The target is phospholipase A2 from Sordariomycetes; the sequence shown may be only one domain of it.

Target sequence: MKFATVLATLAPAVLALPASDAAVNRRQTSITAITDQYLFSLTLPDFISRRNAKNPATLDWTSDGCTSSPDNPFGFPFVPACYRHDFGYQNYRIQNRFTESGKLSIDNNFKADLYFQCQTSSVQGVCNALADVYYAAVRAFGGGDASPGKREESQEDLVKVYEEKLEVYNKAVKEAQDKGLLPILE

Starting binder sequence: QKKRFLTRKEYRSIIRKFIRKLIRRHPPNGNTAALVKILRRKLKQADDGKTYFRFSAFFFFFIYKRLQ

In silico complex, binder last:
């Protein structure tokens, strides 16, 4: 009656990665997941709260927020959208993820953020038209360092869209000025 | 708050400075070359007195901040 059964533990095969390589890989994954959550899942107000706290501090929070000079003559409230767009570009560059596809995703979210900021404007039509110009501008001219990939539109097509959006904006401005909703520019 | 409108001279000066900075800091690529071409055309339009160039001036500041 002396039967001691040693149970064989079914341990899964653990990959014997170097600890430093595994730790670096896990940190990069966590940073990329947080970056994408902040870009594509948070509301814009929640993103701004994280930015104000610089949380996490390991991410790049540098941005001029479109505020370094008088570059919005009617004062449309685009600063929060610019903060998130700069955050996307900067952190994707640092993470070696700034591809044409990644850029497109960041730019598409920028457009949504700009429209969100326009909801408080007394001249939403003009604000939305300017948002379209901002989006078209980053599509055509922004992030020229994005890693090569197939663009669906040629550079010429993107420039044409930008010029079309600018004309729509100029017309919307004139209509609002004619109605007394915006000041006349000299 | 700092939403003053640009004079024609200020507009042209800003565009020239921006073109110089693009050429100096960014080797030509498709985006940079296309932007320089548009900026040179906007200089010509400013000389022709077209009013819409004043609305376009702040987009150069915006785009400049997004260049690599």
């Amino acid at each position: 009656m002396k039967f001691a059964t040693v149970l064989a533990t079914l341990a899964p095969a653990v990959l014997a990665l170097p600890a430093s390589d595994a730790a670096v890989n896990r940190r990069q994954t966590s940073i990329t997941a947080i970056t994408d959550q902040y870009l594509f899942s948070l509301t814009l107000p929640d993103f701004i709260s994280r930015r104000n706290a610089k949380n996490p501090a390991t991410l790049d929070w540098t941005s001029d927020g479109c505020t370094s000079s008088p570059d919005n003559p009617f004062g449309f409230p685009f600063v929060p959208a610019c903060y998130r767009h700069d955050f996307g570009y900067q952190n994707y560059r640092i993470q070696n993820r700034f591809t044409e596809s990644g850029k497109l995703s960041i730019d598409n979210n920028f457009k949504a953020d700009l429209y969100f900021q326009c909801q408080t404007s007394s001249v939403q039509g003009v604000c939305n038209a300017l948002a379209d110009v901002y989006y078209a501008a980053v599509r055509a001219f922004g992030g020229g360092d994005a890693s090569p990939g197939k663009r669906e539109e040629s550079q010429e097509d993107l420039v044409k869209v930008y010029e079309e959006k600018l004309e729509v904006y100029n017309k919307a401005v004139k209509e609002a000025q004619d109605k007394g909703l915006l000041p006349i520019l000299e | 708050q700092k939403k003053r409108f640009l004079t024609r001279k200020e507009y042209r000066s800003i565009i020239r400075k921006f073109i110089r900075k693009l050429i100096r800091r960014h080797p030509p690529n498709g985006n940079t070359a296309a932007l320089v071409k548009i900026l040179r055309r906007k200089l010509k339009q400013a000389d022709d007195g077209k009013t819409y160039f004043r609305f376009s001036a702040f987009f150069f500041f915006f785009i400049y901040k997004r260049l690599q």

Every structure and every binding outcome described here is computed, not measured at the bench.

The first design carries two mutations in the binder, F55->R and F61->Y. F55 sits in the loop leading into the third helix, and F61 lies within that helix. The starting binder has no dependable modelled placement on the target, so neither residue's contacts can be stated. The predicted effect is negative, and the starting design remains the running best. The new version has no reliable placement either. One possible reason is that arginine puts a charge where phenylalanine offered a greasy ring, but no contacts are available to test this.

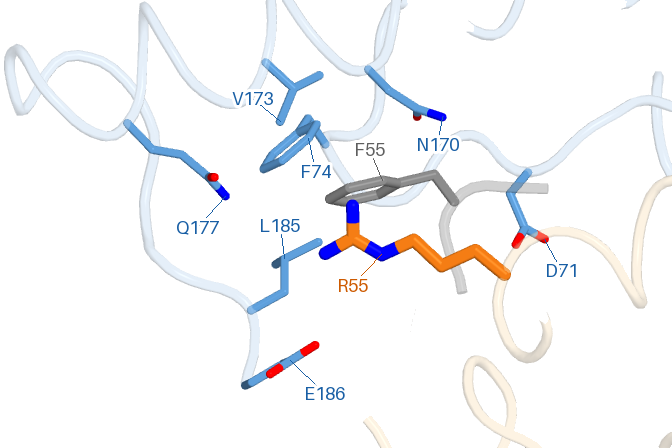
F55->R near the target's D71, F74, N170 and V173, with the old side chain in gray, the new one in orange and the target's residues in blue. Dashes in these pictures mark polar contacts in a single prediction; the description keeps to bonds found in a majority of the models.

Next come I38->E and R41->W, both on the binder's second helix. One swaps an oily side chain for an acidic one; the other swaps a positive charge for a large aromatic. What I38 and R41 touched beforehand is again unknown. This design ranks lower than the starting one, which stays the running best. With no trustworthy placement before or after, the contacts cannot explain the result.

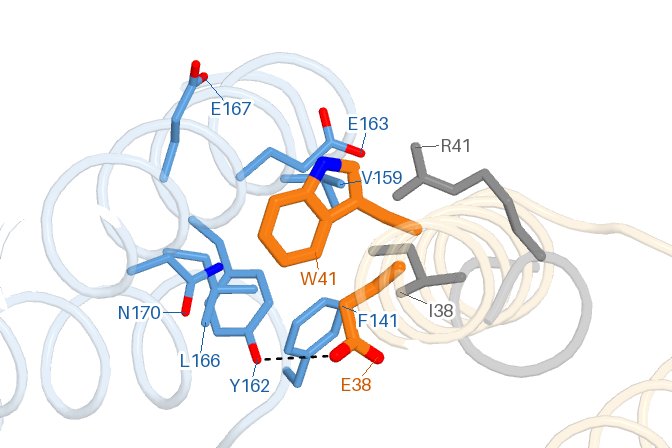
I38->E and R41->W, shown with the target's F141, V159, E163 and L166.

The third design returns to the starting sequence and makes L35->F, on the second helix, and S56->E, at the start of the third. Neither original residue has a known contact. This design is predicted to bind far more tightly and becomes the running best. The model now settles on a defined placement: F35 rests against the target's F141, while E56 only grazes L166. An aromatic side chain meeting another aromatic is a plausible source of the gain, though the two mutations were not tested apart.

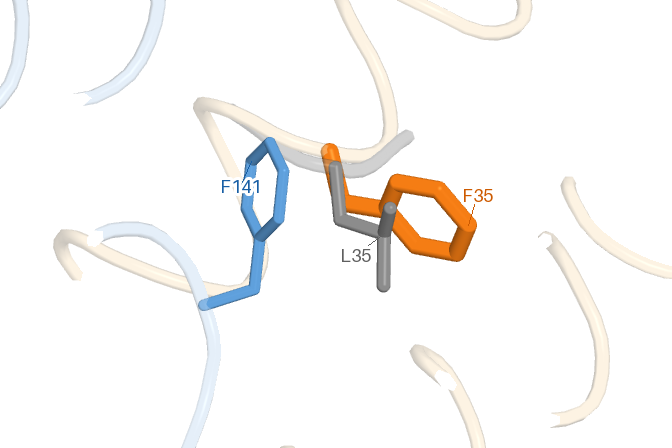
L35->F beside the target's F141.

K3->R and R66->A are then made together. K3, in a loop near the binder's start, lightly touches the target's E186. R66, on the third helix, forms salt bridges with D64 and D86, and its backbone hydrogen-bonds with that of G143. Predicted affinity is far lower, so the previous design is kept. The confident placement is gone. Alanine has no charge to offer the two aspartates, whereas K3->R preserves its charge, so the loss at R66 is the likelier cause, though not an isolated one.

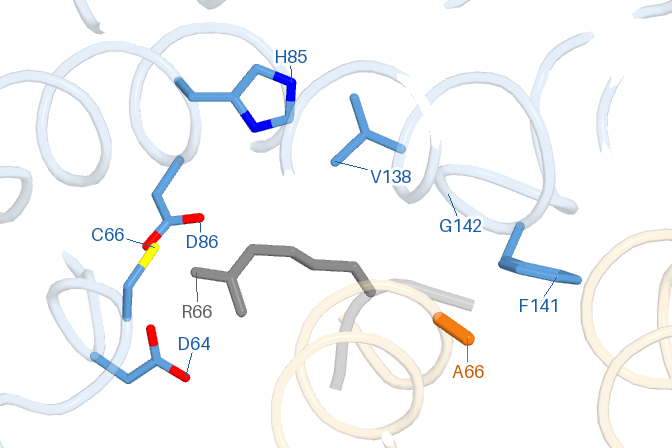
R66->A laid onto the earlier design's pose, with the target's D64, H85 and D86.

The following design pairs R41->L with F58->M. In the running best, R41 makes a salt bridge with the target's E163, and F58, on the third helix, lies against D71. The predicted effect is close to neutral, and the running best does not change. L41 has no lasting contact with the target, while M58 still covers D71 and also reaches P70. Nearby, the binder's R54 loses its contact with D71. Methionine is flexible and nonpolar, which may help it stand in for phenylalanine here.

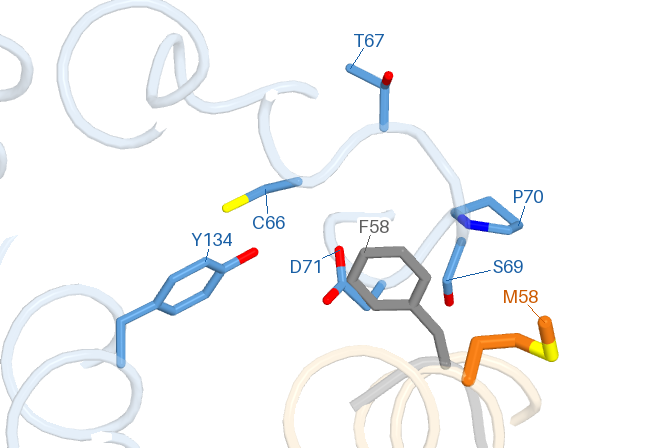
F58->M next to the target's S69, P70, D71 and Y134.

N31->L and L67->I come next. N31, on the second helix, uses its side chain to hydrogen-bond to the backbone of the target's F141 and G142, and it also touches G144. L67, near the end of the third helix, contacts F141 and shares a backbone hydrogen bond with G144. The design is predicted to bind far more weakly and is set aside. No confident placement survives. Leucine cannot make the hydrogen bonds that asparagine's side chain made, a likely part of the loss, but L67->I may contribute too.

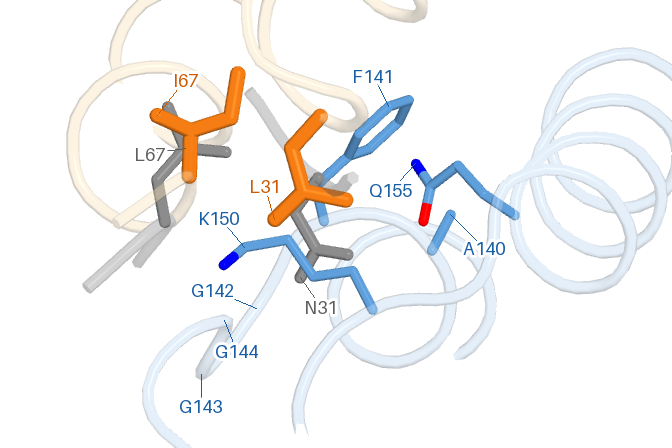
N31->L and L67->I around the target's F141, G142, G143 and G144.

Another pair is R54->L and I63->V. R54, in the loop before the third helix, makes a salt bridge with the target's D71. I63, on that helix, nestles against A137, F141 and Y162. This design ranks far lower, and the running best stands. The modelled placement is lost, so there are no new contacts to compare. Valine is slightly smaller than isoleucine and may fill the pocket less well, while leucine gives up a charge; the pair does not show which matters more.

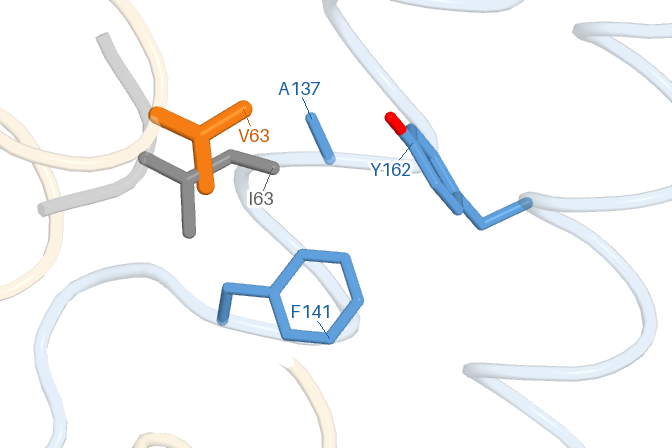
I63->V among the target's A137, F141 and Y162.

E56->W and F58->H both change the third helix. E56 only brushes the target's L166, while F58 lies against D71. Here too the predicted effect is strongly negative, and the earlier design is retained. Neither new residue has a reliable contact. Histidine is more polar than phenylalanine or the methionine tried earlier, which may suit this spot poorly, but the bulky tryptophan could equally be responsible.

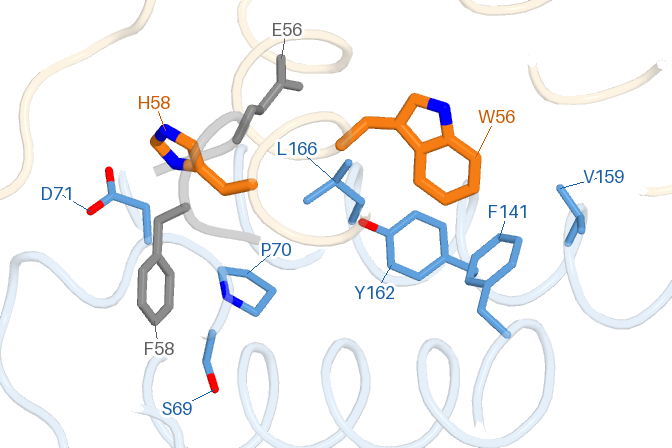
E56->W and F58->H, with the target's P70, D71, Y162 and L166.

The next design makes F35->E and F55->L. F35 covers the target's F141, and F55 contacts L130 and Y169. Predicted affinity falls far below that of the running best, which is carried forward unchanged. The confident placement disappears once more. Glutamate would set a negative charge against the aromatic F141, a probable handicap, while leucine removes F55's ring; the design cannot divide the loss between them.

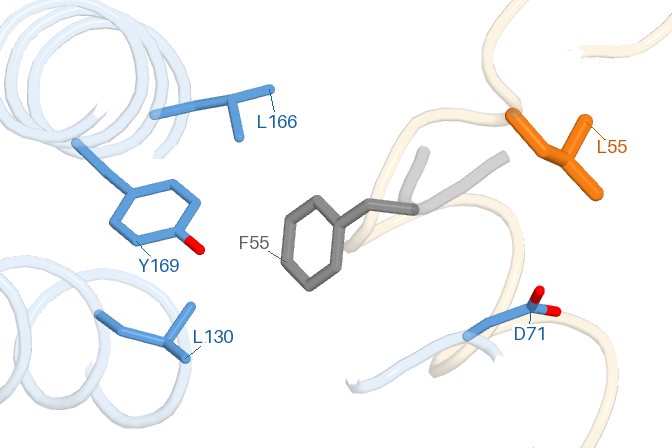
F55->L laid onto the earlier design's pose, near the target's D71, L130, L166 and Y169.

N29->K and Q68->R lie in binder loops, one before the second helix and the other at the chain's end. N29 has no lasting contact with the target. Q68 makes a backbone hydrogen bond to R93. This design ranks higher and becomes the new running best. K29 still has no lasting contact. R68 lies against the target's D145 and forms backbone hydrogen bonds with G144 and D145, although it also sits near the like-charged R93. Attraction to the acidic D145 may outweigh that repulsion, but K29 could also contribute through its charge.

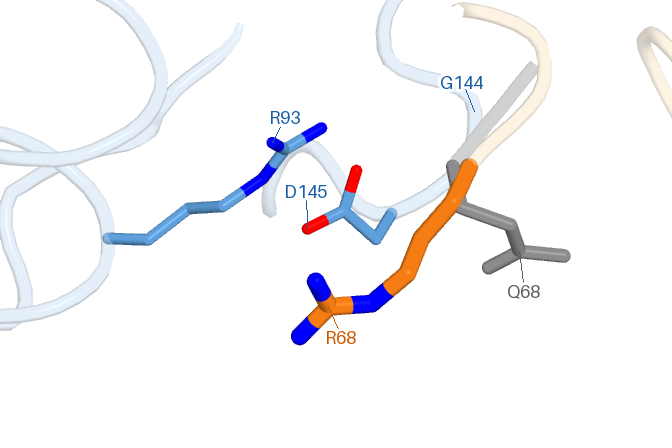
Q68->R near the target's R93, G144 and D145.

From this new running best, the next design makes R54->D and F59->I. R54 holds its salt bridge with the target's D71, while F59, on the third helix, touches V133, Y134 and A137. The design is predicted to bind more tightly still and takes over as the running best. D54 has no lasting contact, so the salt bridge is gone. I59 keeps V133 and gains L130, Y162 and Y169, while the binder's F55 now also reaches F74 and N170. A compact, oily side chain may fit this largely hydrophobic patch better, though the pair leaves R54->D's share unknown.

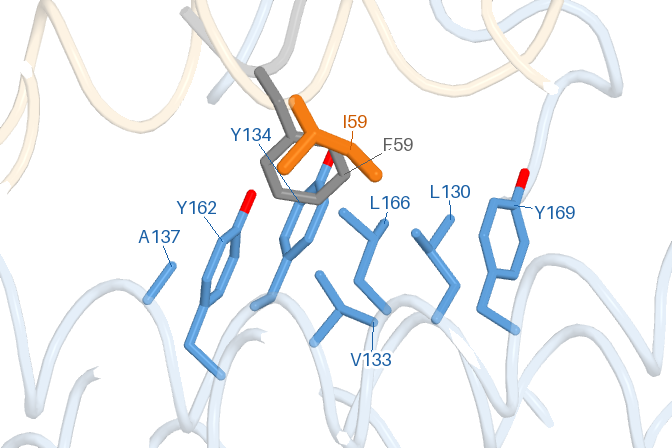
F59->I among the target's L130, V133, Y134, Y162 and Y169.

F62->W and L67->M are tried next. F62 is deeply engaged, touching the target's C66, F110, Y134, A137 and V138, while L67 rests on F141. The outcome is a much lower predicted affinity, and the running best holds. Neither replacement has a dependable placement. Tryptophan is larger than phenylalanine and may not fit among so many neighbors, but the change at L67 prevents a firm assignment.

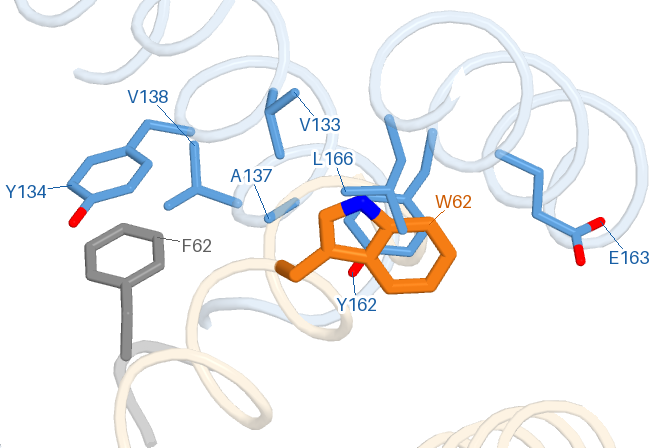
F62->W laid onto the earlier design's pose, with the target's V133, Y134, A137 and V138.

In the following design, F35->M meets F60->H. F35 still covers the target's F141; F60, on the third helix, makes only slight contact with Y162. This version is predicted to bind far more weakly and is not carried forward. Its placement is no longer confident. Methionine is oily but lacks the aromatic ring that F35 presents to F141, which may matter, yet histidine's added polarity at position 60 is an alternative explanation.

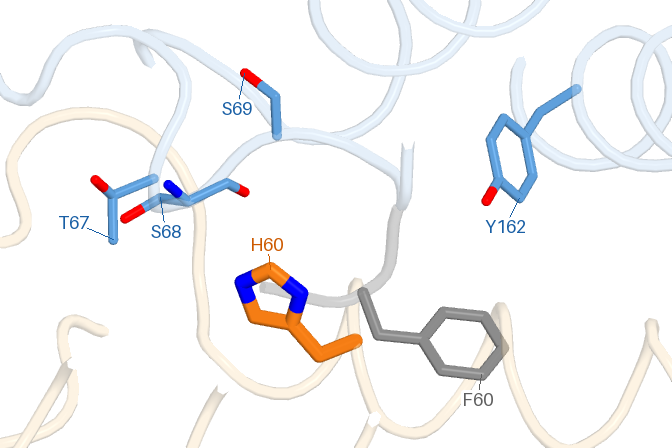
F60->H with the target's T67, S68, S69 and Y162.

F60->E and F62->I then change two nearby positions on the third helix. F60 has its slight contact with the target's Y162, and F62 its broad one with C66, F110, Y134, A137 and V138. This design, too, ranks far lower, leaving the running best in place. No reliable contacts remain. Isoleucine is smaller than phenylalanine and may leave part of that pocket unfilled, while glutamate introduces a charge; either could be costly.

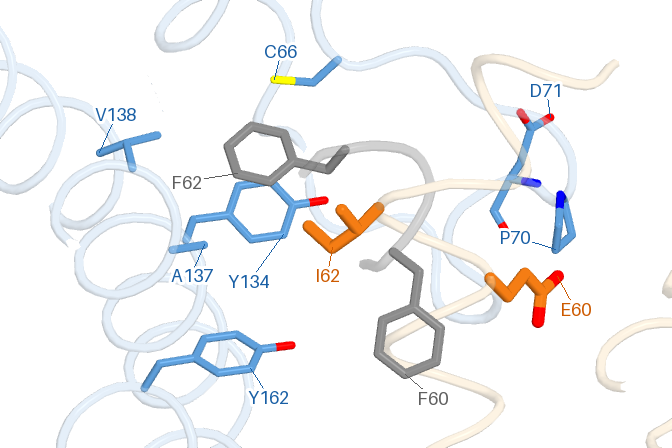
F60->E and F62->I laid onto the earlier design's pose, near the target's C66, Y134, A137, V138 and Y162.

The last design combines F58->L with R68->T. By now F58 spans the target's D71, N72, P73, L130 and Y134, and R68 sits close to the like-charged R93. The predicted effect is strongly negative, and the running best is unchanged. L58 keeps only light contact with S69, D71 and P73, and T68 lightly meets R93, G143, G144 and D145. Contacts made by the binder's F5, F55 and E56 are lost as well. Leucine's smaller side chain probably covers less of this surface, though R68->T may add to the loss.

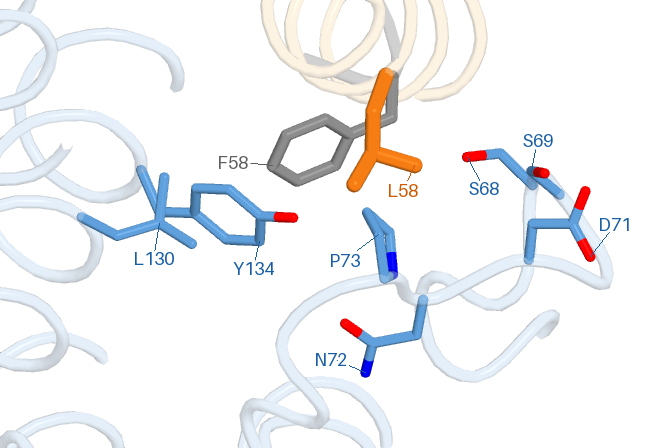
F58->L with the target's S69, D71, N72, P73, L130 and Y134.

The overall best is therefore the design that introduced R54->D and F59->I. It also carries L35->F, S56->E, N29->K and Q68->R, and is predicted to bind far more tightly than the starting design.

Final binder sequence: QKKRFLTRKEYRSIIRKFIRKLIRRHPPKGNTAAFVKILRRKLKQADDGKTYFDFEAFIFFFIYKRLR

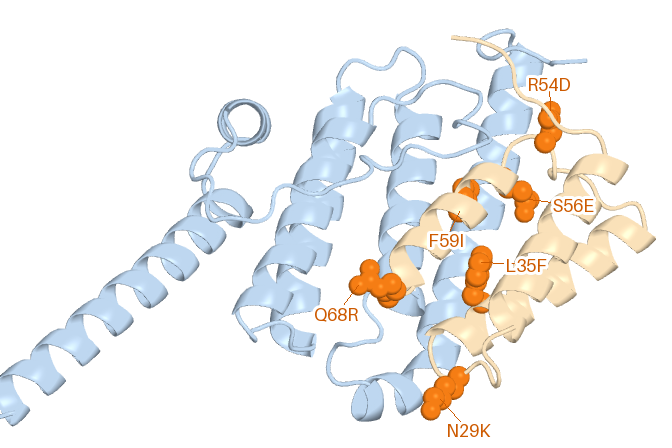
The whole final complex, with the target in pale blue, the binder in pale orange and the side chains that differ from the start as orange spheres.

For this target, the predictions favor a binder whose third helix presents a mostly hydrophobic face. F62 is central: it fills a pocket lined by the target's C66, F110, Y134, A137 and V138, and both a larger and a smaller replacement accompany large predicted losses. F58 calls for a long, nonpolar side chain; methionine is tolerated in its pair, while histidine and leucine appear in designs that fare far worse. At position 59, isoleucine suits the patch around L130, V133, Y162 and Y169, and I63 is best left alone beside A137, F141 and Y162.

On the second helix, an aromatic at position 35 is favored against the target's F141, with N31 supplying hydrogen bonds to the backbone of F141 and G142. Polar contacts matter at the edge as well: R66 should keep its positive charge facing D64 and D86. Not every salt bridge appears to carry such weight. Those of R41 with E163 and R54 with D71 are each lost in a design that holds its rank or improves.

The changes to avoid are charge at positions 35 and 55, loss of R66's charge, and resizing of F62. Because every design changes two residues at once, these remain predicted preferences rather than proven single-residue effects.